Side-chain changes in a minibinder against integration host factor subunit beta

Our target is bacterial integration host factor subunit beta.

Target sequence: MIKNDISIILERKANFGRAKSVLMIETILESMKKALLKGEKIEIRGFGSFRVVPKKSGYGRDIRRNKQIPISGGKRVKFRAGLDFKRQLKKQSME

Starting minibinder: SSKEGFEKGRKIGLEAFKDRPEIVEAVLKVRPENVKRAWKILSENAKKAGLELSEEEQYITAFVGIIILTALGLKLIEKKLKKKNQ

Here is the predicted structure of the unmutated complex.
Amino acid sequence: MIKNDISIILERKANFGRAKSVLMIETILESMKKALLKGEKIEIRGFGSFRVVPKKSGYGRDIRRNKQIPISGGKRVKFRAGLDFKRQLKKQSME
Amino acid sequence: SSKEGFEKGRKIGLEAFKDRPEIVEAVLKVRPENVKRAWKILSENAKKAGLELSEEEQYITAFVGIIILTALGLKLIEKKLKKKNQ
């Protein structure tokens, strides 16, 4: 995780104390998790957006009974890039 | 002030990610209204954590939040692109 790297930068560049810098980063990460888990979209104009979506559900195998049982797929974070950022990434991703 | 906080947050982002031109370009496109919206998401938890932040510090914190999201988004996109290009 980049938490410690960013806290060091805050300490040096924003002149925050170490404890305040760490608390600030932890607050940022917690706020993002809470918003995403509530189903809120986190959008950065010109860049893209993050949201939590369900993973596809499937069937597991009950080994003892040798039959399928339904299982929940859980949740994942989906990022949708803005058009400008997509163009840059396409140019860079080519072989 | 809000202008000073915005500019300082931008400088932090540019310096922290100077080796990642994709992130640098995204940082340059961040607008003050983006930072205000990000602070709305952060403010409740900042109060709960006992962070007493000046207006300048609020803008710095929110801008850093945007930068973190940008870095995470780029990681997710890069994983997808590598899968497609194997």
């Amino acid at each position: 995780m980049i938490k410690n790297d960013i806290s060091i930068i805050l300490e040096r560049k924003a002149n925050f104390g170490r404890a305040k810098s760490v608390l600030m980063i932890e607050t940022i990460l917690e706020s993002m998790k809470k918003a995403l888990l509530k189903g809120e979209k986190i959008e950065i104009r010109g860049f893209g957006s993050f949201r939590v979506v369900p993973k596809k559900s499937g069937y597991g195998r009950d080994i003892r009974r040798n039959k399928q049982i339904p299982i929940s797929g859980g949740k994942r974070v989906k990022f949708r890039a803005g058009l400008d950022f997509k163009r840059q990434l396409k140019k860079q991703s080519m072989e | 002030s809000s202008k000073e906080g915005f500019e300082k947050g931008r400088k932090i982002g540019l310096e922290a990610f100077k080796d990642r031109p994709e992130i640098v370009e995204a940082v340059l496109k961040v607008r003050p209204e983006n930072v205000k919206r990000a602070w709305k998401i952060l403010s409740e938890n900042a109060k709960k954590a006992g962070l007493e932040l000046s207006e300048e510090e609020q803008y710095i914190t929110a801008f850093v939040g945007i930068i973190i999201l940008t870095a995470l988004g780029l990681k997710l996109i890069e994983k997808k692109l590598k899968k497609k290009n194997q």

Every structure and binding effect here is computed, and none is measured.

We begin with K11E, in the binder's first helix. The starting design cannot be placed reliably on the target, so we cannot say what the lysine touches. The mutant is a better predicted binder and becomes our baseline, the design we build on and compare against. E11 only grazes target K13, so removing a repulsion between positive charges may be what helps.

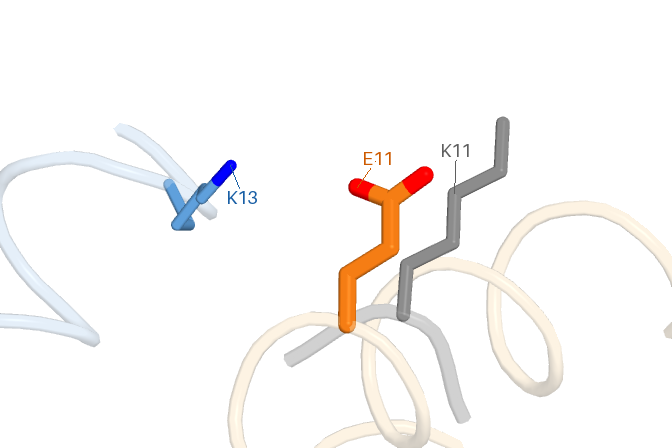
K11E beside target K13, with the old side chain gray, the new one orange and the target blue. Throughout, dashed lines are the polar contacts of just the one model drawn; the text counts only contacts that most of the models share.

Next come A26Q and A38L. In helix 2, A26 rests on target F47, while A38, in helix 3, has no lasting contact. Predicted affinity increases, and we keep both. Q26 lies against target F47 and F85 and hydrogen bonds to Q88, while L38 brushes target M32 and I42. Longer side chains probably bridge gaps, though we cannot divide the credit.

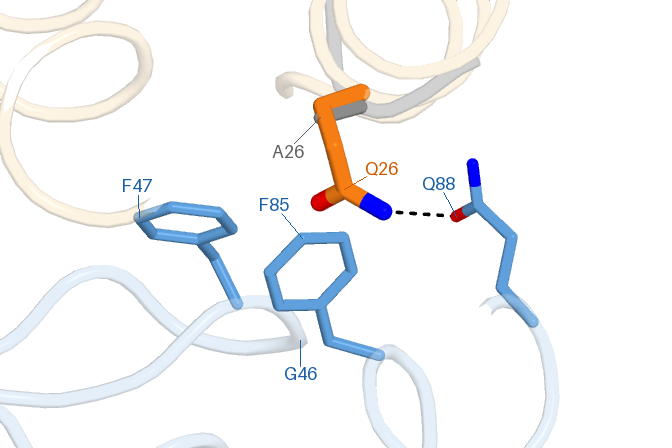
A26Q among target G46, F47, F85 and Q88.

Now take I12K with I68L. I12 sits against target I9 and K13, and I68, in helix 4, against target I6. This is a poorer predicted binder, so we drop both. L68 adds target I28, but K12 loses target I9 and only skims K13 and A14. Trading a hydrophobic contact for a positive charge near another lysine is a plausible cost.

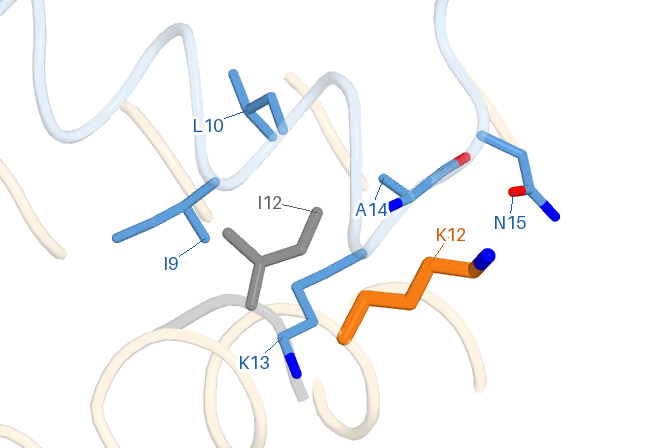
I12K with target I9, K13 and A14.

The next design pairs L38S with L51V. L38 lightly touches target M32 and I42, and the loop residue L51 covers target L23, M24 and T27. Predicted affinity decreases, and the leucines stay. S38 makes no steady contact and V51 keeps only target L23, suggesting that the shorter side chains bury too little hydrophobic surface.

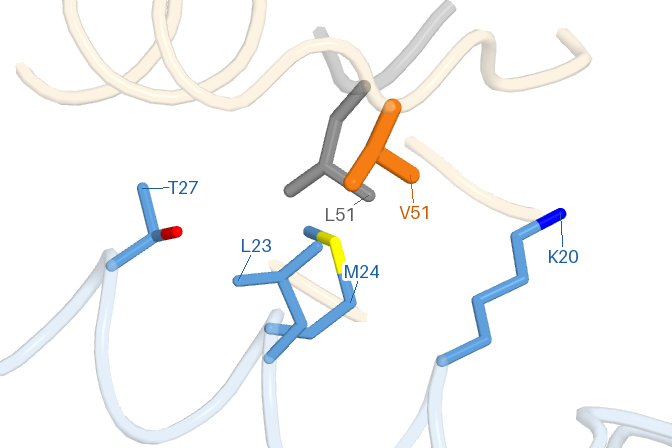
L51V near target L23, M24 and T27.

What about T61M alone? This helix 4 threonine touches target M24 and I28. We get a better predicted binder and a new baseline. Methionine keeps both partners and adds target T27, while the binder's neighboring I60 settles against target F16. A long, nonpolar side chain seems to fill this patch more fully.

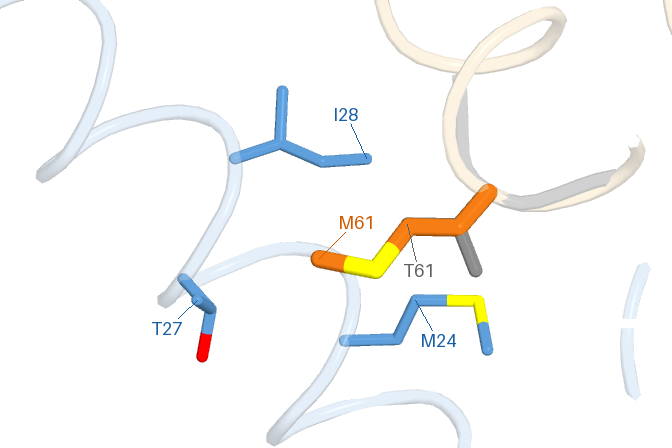
T61M against target M24, T27 and I28.

We then combine M61I, replacing that same methionine, with N34D, where the asparagine grazes target R45. Predicted affinity holds about level, and the baseline stands. D34 forms a salt bridge with target R45, while I61 loses target T27. A gain and a loss may be cancelling.

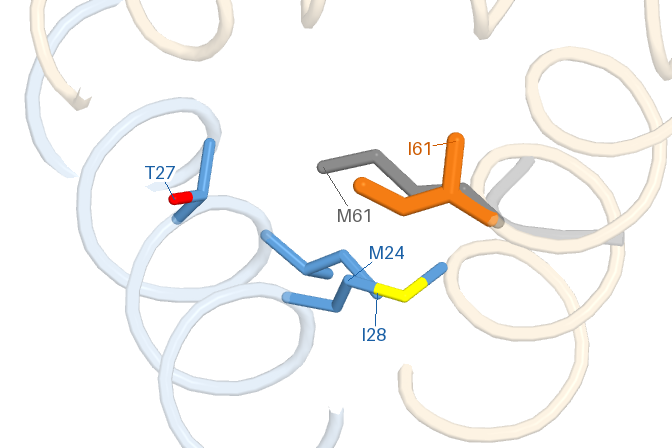
M61I with target M24, T27 and I28.

Consider Q26R and L72I. Q26 contacts target F47, F85 and Q88, and L72 leans on target F50. The result is a comparable predicted binder, so neither is kept. I72 retains its partner, and R26 adds a salt bridge to target D84 and a hydrogen bond to the backbone of G46. The contacts do not explain why these additions bring no benefit.

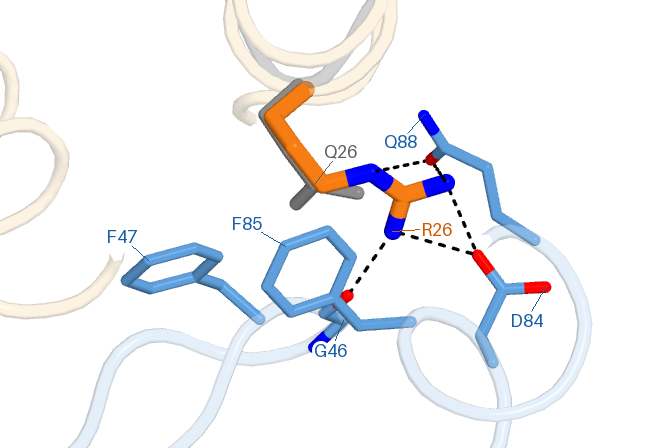
Q26R among target G46, F47, D84, F85 and Q88.

N34D returns, now with I23L. The binder's I23 has no persistent contact, and N34 only skims target R45. Predicted affinity increases, and both mutations join the baseline. Yet in this model the new leucine has no steady partner either, and D34 hardly reaches target R45. Charge attraction could contribute, but the cause is unclear.

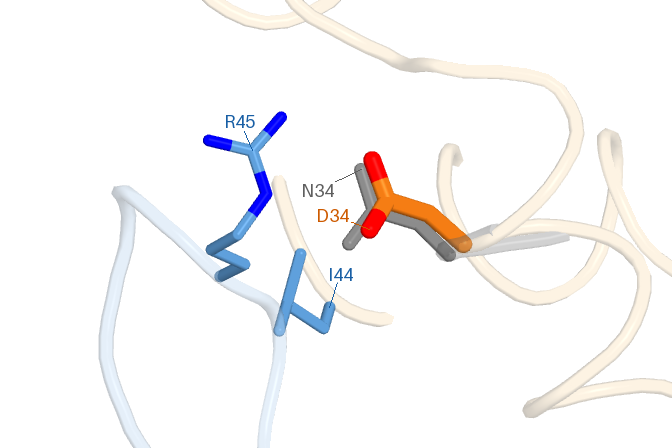
N34D beside target I44 and R45.

Along helix 4, we try T70M and I77W. T70 touches target F47, and I77 touches target F79. This design is a better predicted binder, and we carry both forward. M70 adds target I44, while W77 spreads across target F79, A81, K86 and L89. Either or both may help by burying more nonpolar surface.

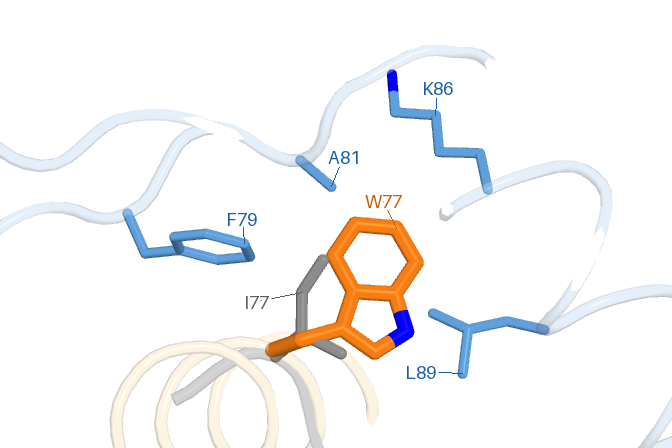
I77W with target F79, A81, K86 and L89.

Back in helix 3, L42F replaces a leucine resting on target I28. Predicted affinity hardly moves, so leucine remains. The ring also reaches target S31 and M32, but L38 loses its contact with target M32, and the baseline's salt bridge from D34 to target R45 disappears. The changes may offset each other.

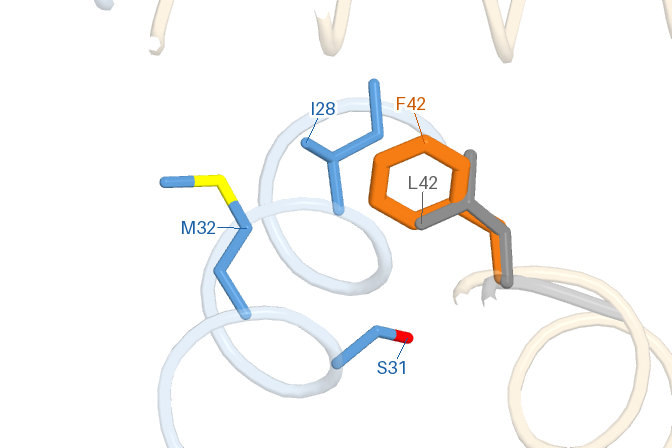
L42F against target I28, S31 and M32.

Our next pair is K29H and L69F. K29 forms a salt bridge with target D84, and L69 nestles among target M32, I44 and F50. Here predicted affinity decreases, and we keep neither. F69 touches more of the target's strands, but H29 loses contact altogether, and Q26 no longer bonds to target D84. Lost polar interactions, an oversized ring, or both could be responsible.

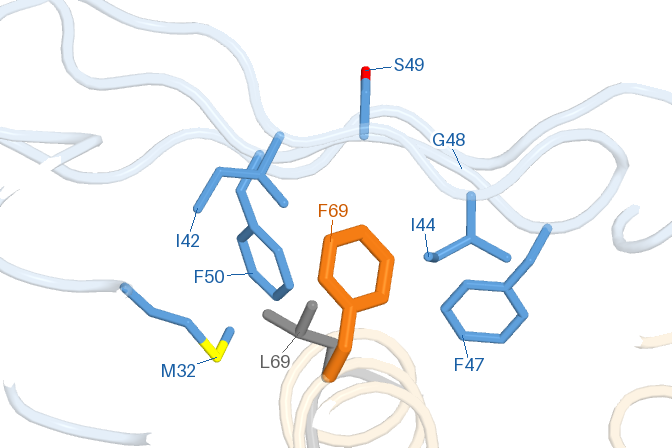
L69F among target M32, I42, I44, F47 and F50.

At the same leucine we try L69M, together with E22I. E22 touches target L89 and makes a backbone hydrogen bond to target Q88. Predicted binding is much the same, leaving the baseline in place. M69 keeps the leucine's partners, and I22 lies against target F85, L89 and Q92, perhaps compensating for the hydrogen bond it loses.

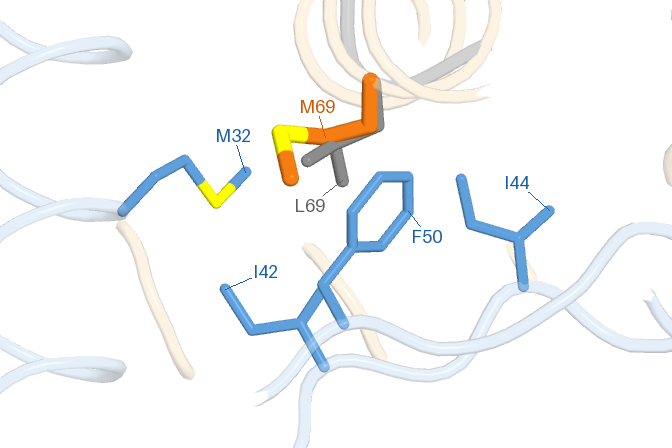
L69M with target M32, I42, I44 and F50.

E15T changes a glutamate that touches target I9 and forms salt bridges with target R12 and K13. We see little change in predicted affinity and retain E15. Threonine keeps only target I9, but the binder's E11 now pairs with target K13, which may cushion the loss.

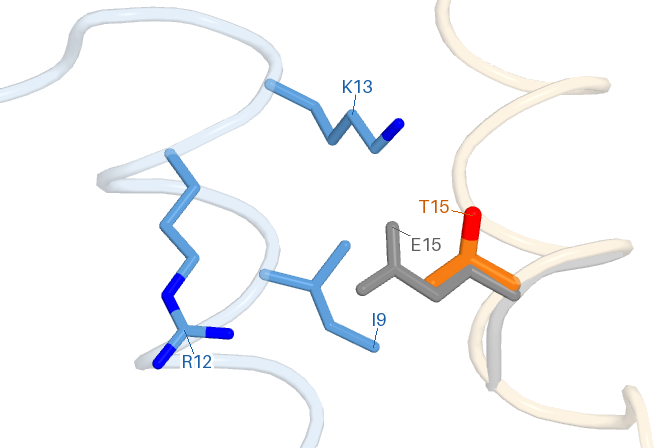
E15T near target I9, R12 and K13.

Now we combine N45H and L76F. N45 hydrogen bonds to target S31, and L76 lies on target V77 and F79. This is neither a better nor a poorer predicted binder, and we set it aside. H45 preserves the bond and adds target K34, while F76 adds target F50. However, W77 loses target F79, possibly offsetting the extra packing.

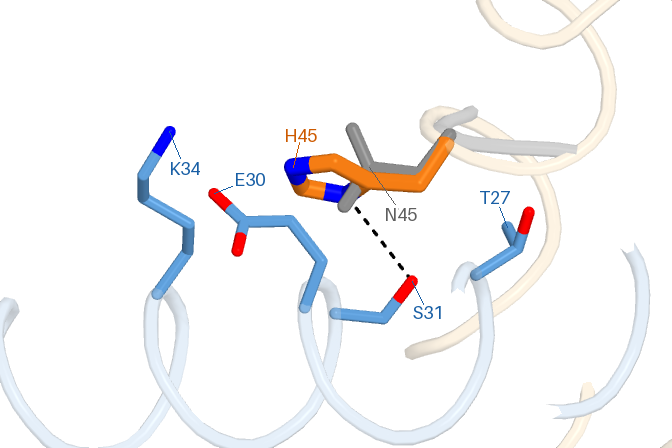
N45H beside target T27, E30, S31 and K34.

With I60M, we alter a residue lying against target A14 and F16. Predicted affinity stays similar, so isoleucine remains. Methionine extends to target L10 and M24, but the binder's V64 loses target L10. It looks as though one side chain takes over from another.

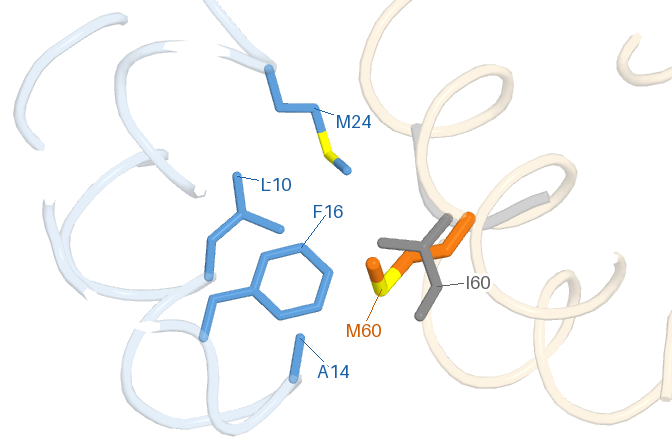
I60M among target L10, A14, F16 and M24.

N45K revisits the asparagine bonded to target S31. The design is about as good a predicted binder as the baseline, which we keep. Lysine lies along target E30, S31 and K34 without that hydrogen bond. Its wider reach may balance the lost bond and the like charge of target K34.

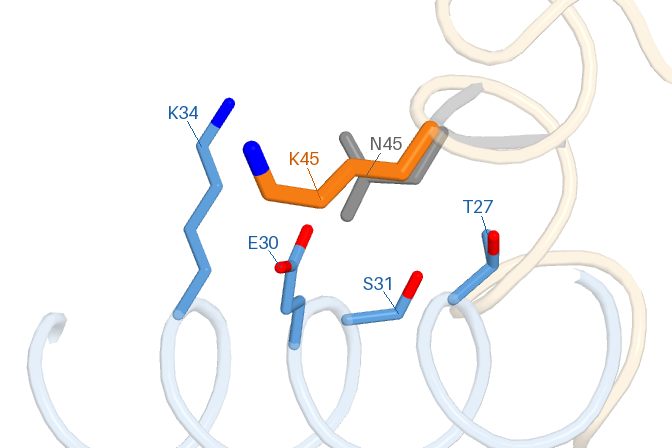
N45K with target T27, E30, S31 and K34.

Then we have E22L and I67V. E22 contacts target Q88 and L89, while I67 just brushes target I6. Predicted affinity is essentially unchanged, and neither is adopted. L22 keeps the backbone hydrogen bond and rests on target Q88 and Q92, and V67 remains peripheral. Neither original side chain appears critical.

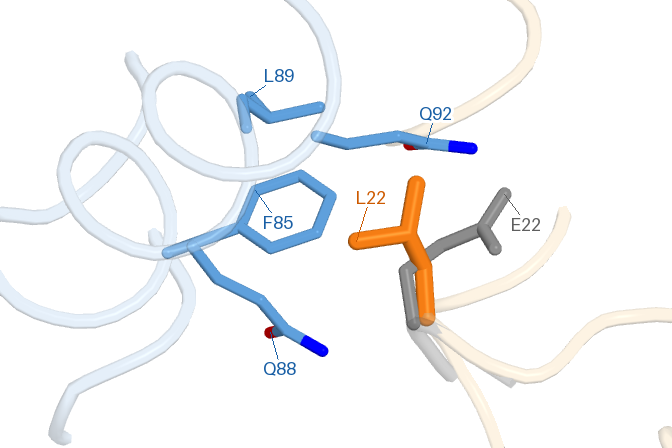
E22L near target F85, Q88, L89 and Q92.

The best design overall therefore carries K11E, I23L, A26Q, N34D, A38L, T61M, T70M and I77W, and it is a far better predicted binder than the start.

Its sequence: SSKEGFEKGREIGLEAFKDRPELVEQVLKVRPEDVKRLWKILSENAKKAGLELSEEEQYIMAFVGIIILMALGLKLWEKKLKKKNQ

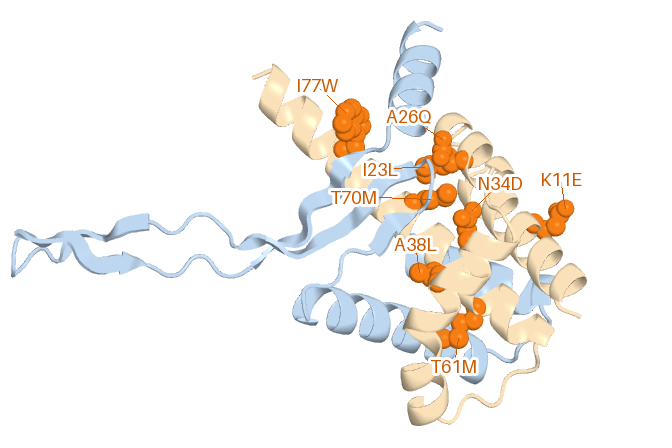
The whole complex, with the target pale blue, the binder pale orange and the mutated side chains as orange spheres.

So what does this target want? The predictions favor a long hydrophobic face on binder helix 4. M61 covers target M24, T27 and I28; L69 and M70 meet the target strands around I44, F47 and F50; and W77 spans target F79 and L89. Beside that face, they favor sizeable aliphatic side chains at binder positions 12, 38 and 51. Most of these preferences come from paired mutations, although M61 helps on its own.

Around the edges, the predictions favor complementary polar groups: E11 near target K13, D34 near target R45, and Q26 and K29 facing target Q88 and D84. Binder positions 15, 22, 42, 45 and 60 tolerate the alternatives tried. The models argue against lysine at binder position 11 and probably 12, against shortening L38 and L51 together, and against combining the loss of K29 with a ring at 69. They also give little reward for extra contacts that come at a neighbor's expense.